The starting design is a 69-residue minibinder that lays two helices against a bacterial SpoIIAA-like protein. All structures described here are computed, and every verdict on binding is a prediction drawn from a modeled interface, not a measurement.

The target sequence is MLNVEVDPGDLIAVLTPDGALDASDFETASREIDPVIEQHGMLNGLVIYVQKFPGWDSFAALSTHFKFVKQHHQKVKCVALVTDSSIANIAEKLGSHFVAADIKHFPYSQLSEAKAWIRESAKASS

The starting binder is SEERRRRKAIMLAVAYFILRQMRRRIRRRIRAARRSGAISEEEYRRRMERAEREKRELGEEIKEWVLAQ

Along the binder's first helix, R7, I10, M11 and V14 cover a patch formed by target L94, H97 and F98. Farther on, binder I18, L19, M22 and I26 meet the stretch where a target loop runs into a helix, at W56, S58, F59 and L62, and binder R29 hydrogen-bonds to the backbone of target D57. The second helix returns alongside, setting E54, K55, L58, E61, I62 and W65 against the target's helical face from F59 to K70. Each mutant is made from the best design so far, called the parent, and is compared with it.

The first mutant changes L to S at position 19 and E to L at position 61. In the parent, L19 rests on target F59, while E61 lies against target F66 and forms a salt bridge with K70. The pair is a large predicted loss for binding, and no reliable bound structure emerges. Serine offers little nonpolar surface and leucine cannot pair with a charge, so either mutation could be responsible.

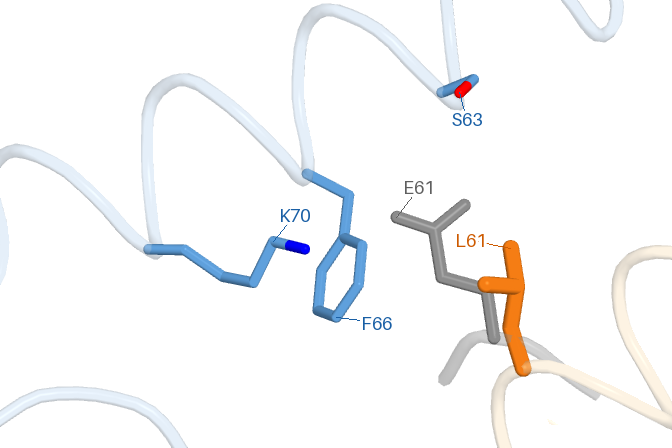
E to L at position 61 is laid onto the parent's pose beside target S63, F66 and K70, with the old side chain gray, the new one orange and the target's residues blue. In every panel, a dashed line is a polar contact in that particular model; the discussion ignores those that don't recur across predictions.

Binder I26, in the first helix, contacts target S58 and F59. If the binder is given I to Y at position 26, it will likely bind the target less well. Its placement becomes uncertain, but a plausible reading is that the long, flat tyrosine fits this junction of loop and helix less closely than a compact, branched side chain.

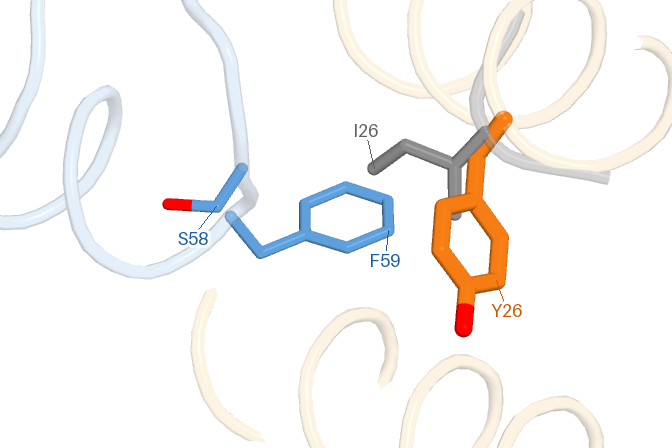
I to Y at position 26 is overlaid on the parent's pose near target S58 and F59.

L to A at position 19 shortens the leucine that rests on target F59. The predicted effect on binding is strongly unfavorable, and the model cannot place the mutant with confidence. This mutation stands alone, so trimming position 19 is enough for a large loss. Alanine suits a helix well, which points to missing contact with the aromatic ring as the likelier cause.

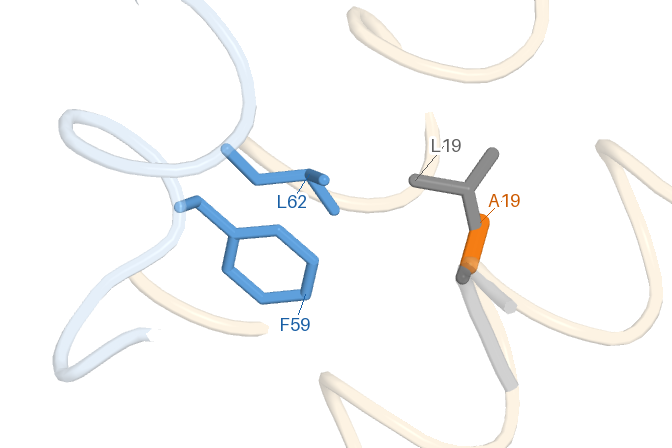
L to A at position 19 is set on the parent's pose with target F59 and L62.

Consider K to F at position 55, where a lysine of the second helix leans on target F59. Relative to the parent, the predicted affinity is lowered. No dependable geometry shows whether the two rings meet. The flexible stem of lysine may follow the edge of F59 in a way that a rigid ring cannot.

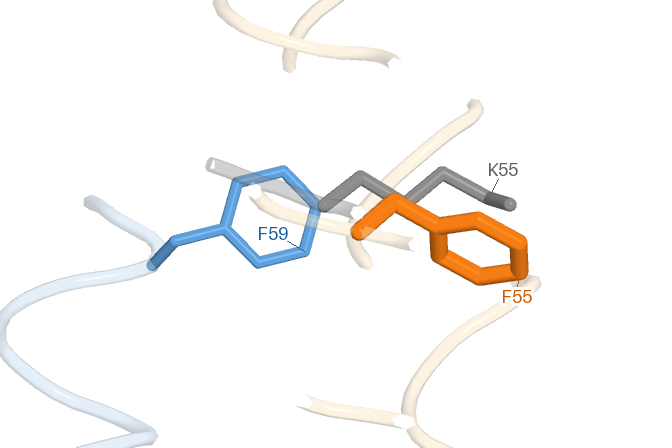
K to F at position 55 is shown beside target F59.

I to H at position 62 replaces a side chain of the second helix that sits against target F66. The mutation is a large loss for computed binding and leaves the complex poorly defined. Histidine probably brings polar atoms into a nonpolar contact, where they would give up water without gaining a partner.

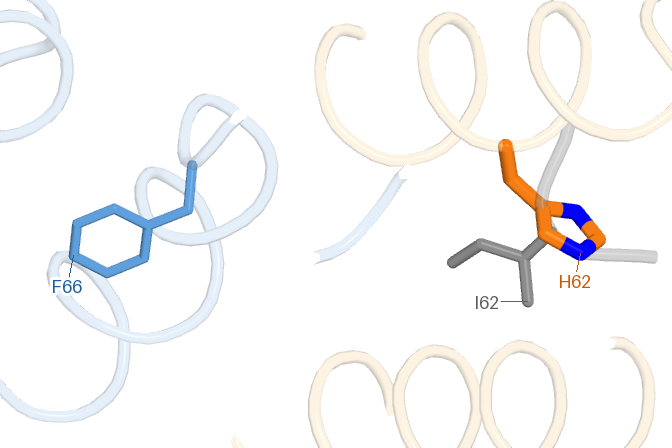
I to H at position 62 is shown with target F66.

Binder A51 only grazes target F59, whereas binder I62 presses on target F66. Given A to F at position 51 and I to V at position 62, the binder will likely bind far worse. Its contacts cannot be read reliably. The added ring may crowd its neighbors, or the shorter valine may leave a gap at F66; the mutant does not separate the two.

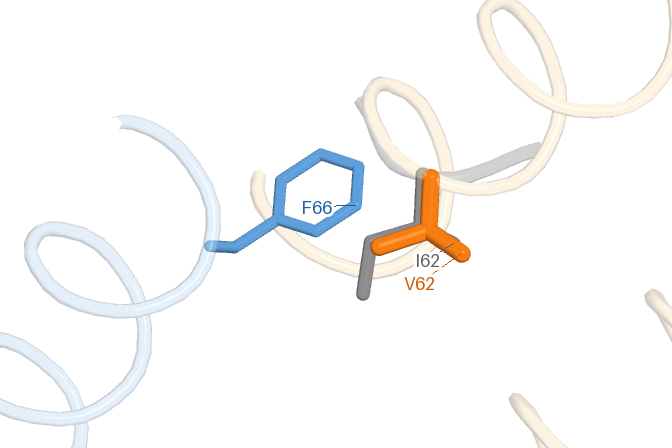
I to V at position 62 appears next to target F66.

I to M at position 18 and L to Y at position 19 alter neighbors that touch target L62 and F59, respectively. Together they are predicted to be strongly unfavorable, with no settled binding arrangement. Tyrosine, like serine and alanine before it, may fail to reproduce the fit of leucine against F59, although the methionine could share the blame.

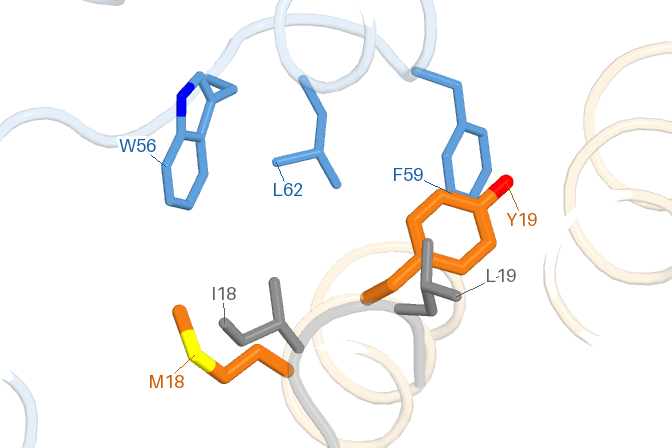
I to M at position 18 and L to Y at position 19 are laid onto the parent's pose by target W56, F59 and L62.

Take I to E at position 26 together with W to Y at position 65. The isoleucine touches target S58 and F59, and the tryptophan spans target F66 and K70. Modeled affinity falls far below the parent's, and the binder's position is unresolved. A charge beside F59 and a smaller ring over F66 are both plausible costs.

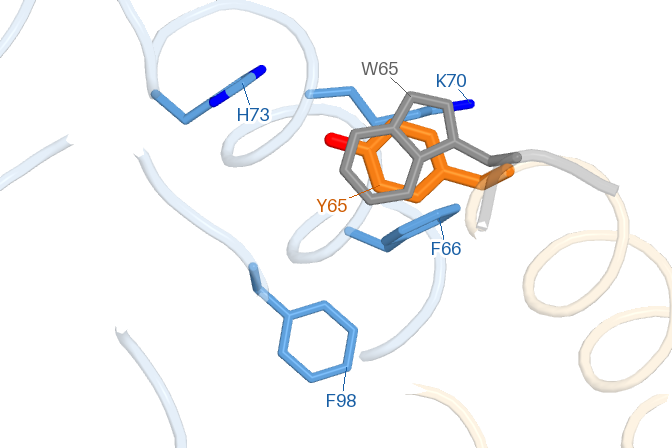
W to Y at position 65 is overlaid on the parent's pose among target F66, K70, H73 and F98.

L to K at position 58 changes the residue that lies on target L62 and S63, near the middle of the site. This is a large predicted loss for binding. The model offers no trustworthy contacts, but lysine would presumably have to bury its charge or swing away and leave the target's leucine uncovered.

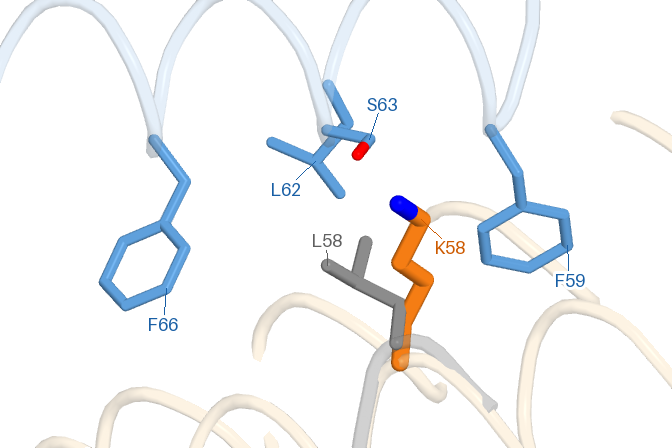
L to K at position 58 is set on the parent's pose with target F59, L62, S63 and F66.

Binder E54 flanks target F59 from the second helix. With E to H at position 54, the binder is expected to bind much more weakly, and it finds no well-defined seat. The parent's contacts do not explain so large an effect, since the glutamate makes no salt bridge to the target.

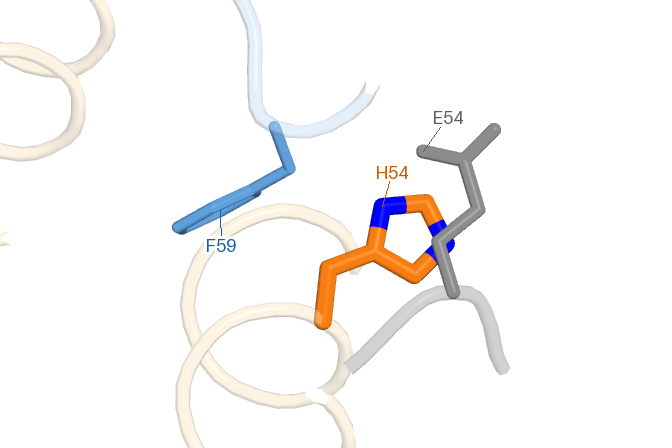
E to H at position 54 is shown beside target F59.

Another mutant combines I to H at position 10 with R to W at position 25. Binder I10 lies against target H97, and binder R25 just brushes the target loop at P54, G55 and W56. The computed effect is unfavorable, and the new contacts are uncertain. Added polarity at one site or added bulk at the other might account for it.

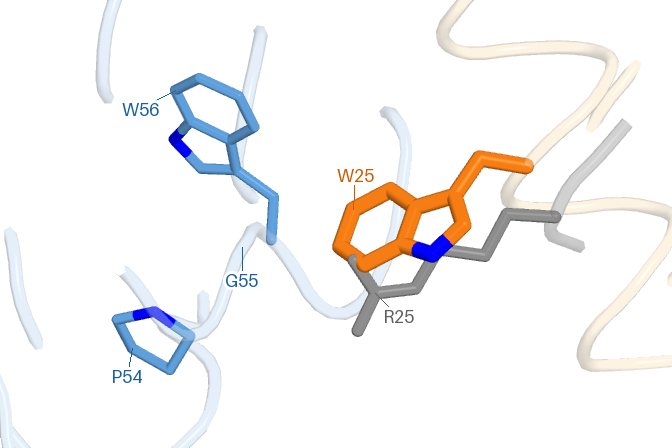
R to W at position 25 is shown by target P54, G55 and W56.

Consider M to L at position 22 with R to K at position 25. The methionine touches target W56, S58, F59 and L62, while the arginine skims the adjoining loop. Relative to the parent, predicted affinity is raised, and this mutant becomes the new parent. Binder L22 sits against target F59 and L62, and binder K25 donates a hydrogen bond to the backbone of target W56. Leucine has less flexibility to lose on binding than methionine, and lysine turns a glancing contact into a specific one. Either or both may supply the gain.

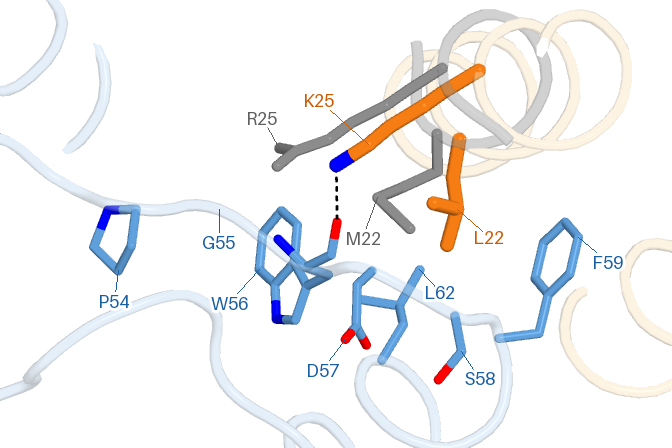
M to L at position 22 and R to K at position 25 are shown with target P54 through F59 and L62.

E to W at position 61, made in this new parent, replaces the glutamate that touches target F66 and pairs with K70. It is a large loss for predicted binding, and the complex is no longer modeled with confidence. Tryptophan, like the earlier leucine, cannot keep the salt bridge, which suggests that the charge matters here; its bulk may add to the cost.

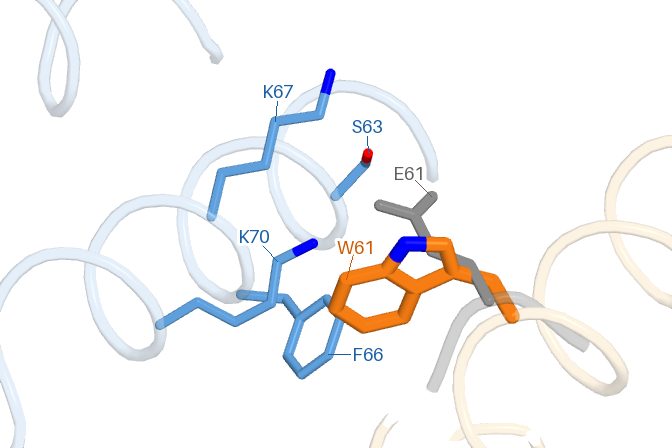
E to W at position 61 is laid onto the parent's pose near target S63, F66, K67 and K70.

Binder I26 and E54 reach target F59 from different helices, and I26 also meets target S58. If given I to W at position 26 and E to Y at position 54, the binder will likely bind far worse. No clear pose is obtained. Two large rings may overcrowd F59, in keeping with the earlier losses from a single ring at either position.

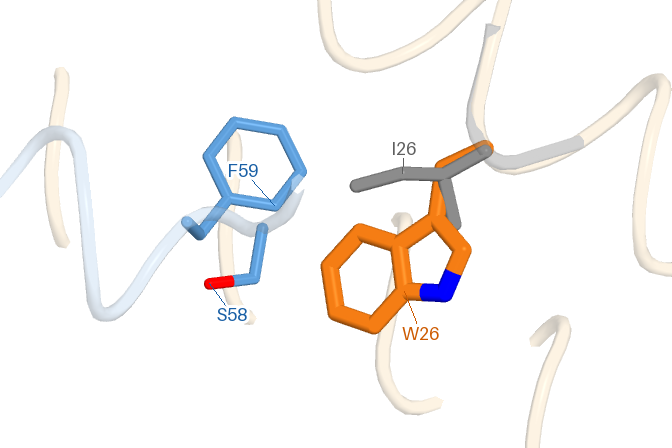
I to W at position 26 is overlaid on the parent's pose with target S58 and F59.

L to Y at position 58 comes with E to Q at position 61. The leucine covers target L62 and S63, and the glutamate engages target F66 and K70. The prediction is strongly unfavorable and leaves the binder's orientation in doubt. Glutamine keeps roughly the shape of glutamate without its charge, and tyrosine may be too large for its place, so both are suspects.

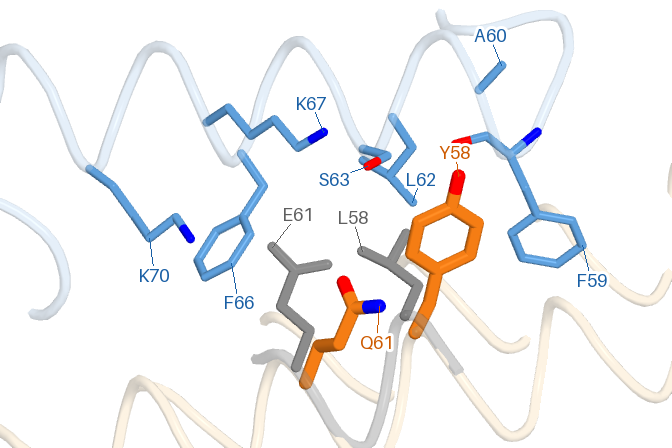
L to Y at position 58 and E to Q at position 61 are set on the parent's pose along target F59, L62, S63, F66 and K70.

Take L to M at position 58, again at the contact with target L62 and S63. Computed affinity drops far below the parent's, with no dependable structure to inspect. Methionine is nonpolar and similar in size, so hydrophobicity alone seems insufficient. The branched shape of leucine is probably what suits this spot.

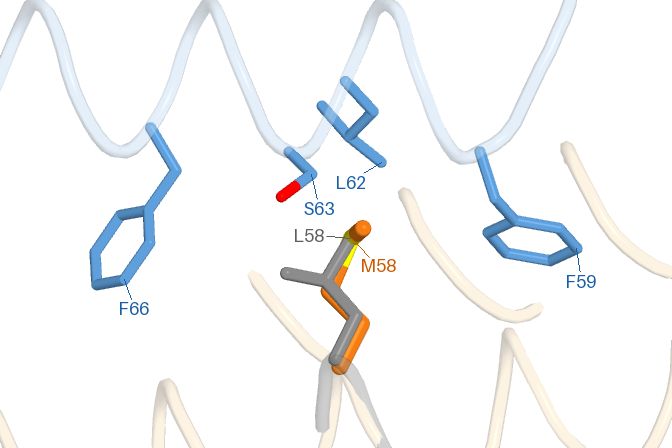
L to M at position 58 is laid onto the parent's pose beside target F59, L62, S63 and F66.

R to H at position 29 and L to Y at position 58 change the hydrogen-bond donor to the backbone of target D57 and the leucine on target L62 and S63. The pair is a large predicted loss for binding, and its interface is ill defined. Histidine may be too short to reach the loop, but every mutant lacking binder L58 fares badly, so the cost at position 29 is unknown.

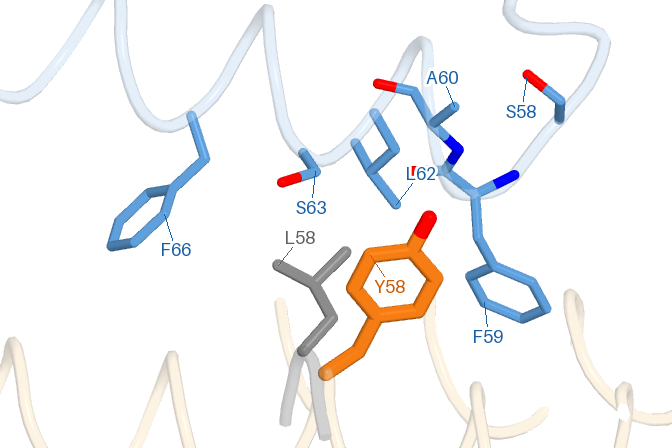
L to Y at position 58 is overlaid on the parent's pose among target S58, F59, A60, L62, S63 and F66.

Binder R29 reaches the backbone of target D57, and binder I62 abuts target F66. With R to W at position 29 and I to K at position 62, binding is expected to be much weaker. The model settles on no firm arrangement. The hydrogen bond may be lost, and lysine, like histidine before it, is probably a poor substitute for isoleucine against F66.

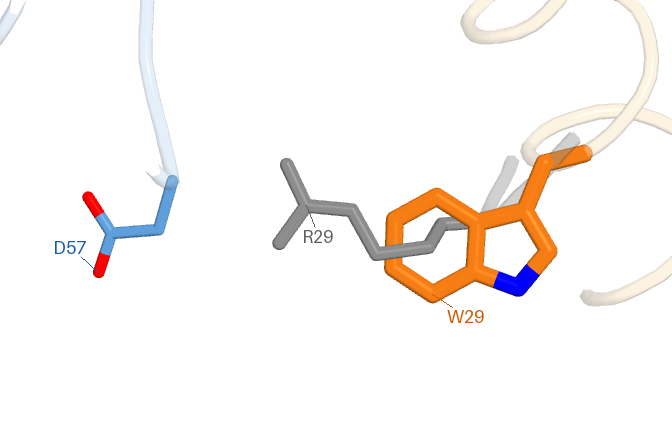
R to W at position 29 is set on the parent's pose next to target D57.

R to N at position 23 shortens and neutralizes a side chain of the first helix that touches target F59 in the parent. The predicted effect is strongly favorable, and the mutation is kept. N23 still touches F59, but contacts shift farther along the helix. Binder K8 gains target F98, binder I10 and M11 trade target H97 for L94, and binder V14 leaves target F98. A smaller residue beside F59 may let the helix settle differently, or may ease repulsion in an arginine-rich stretch of the binder; the contacts alone do not establish the cause.

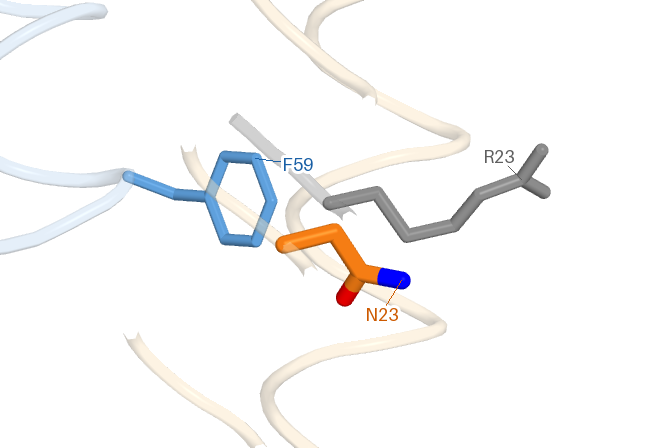
R to N at position 23 is shown beside target F59.

The best design of the series carries M to L at position 22, R to N at position 23 and R to K at position 25. Its interface is modeled with confidence, and it is predicted to bind far better than the starting design.

Its sequence is SEERRRRKAIMLAVAYFILRQLNRKIRRRIRAARRSGAISEEEYRRRMERAEREKRELGEEIKEWVLAQ

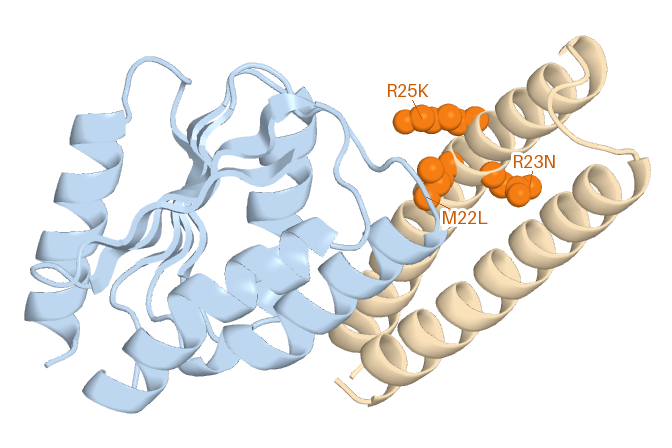
The whole final complex is shown with the target pale blue, the binder pale orange and the side chains of binder L22, N23 and K25 as orange spheres.

The predictions favor a binder that covers target F59, L62 and F66 with closely fitted, branched aliphatic side chains: leucine at positions 19 and 58 and isoleucine at 26 and 62. Single mutations support each of these choices. Around target F59, they also prefer glutamate at binder position 54 and lysine at 55 to the rings tried there, and asparagine at 23 to arginine. Leucine at 22 and lysine at 25 are favored as a pair.

At the margins, the favored design keeps an acid at position 61 for target K70, with long hydrogen-bond donors at 25 and 29 for the backbone of target W56 and D57. Binder W65 spans target F66, K70 and F98, while the start of the first helix covers target L94, H97 and F98, though no single mutation tests these contacts or the two donors. The predictions argue against shrinking the central nonpolar side chains, putting polar or charged groups in their place, giving up the salt bridge, or adding aromatic bulk around F59. On this surface shape appears to count as much as hydrophobicity, and even methionine is a poor stand-in for the leucine at position 58.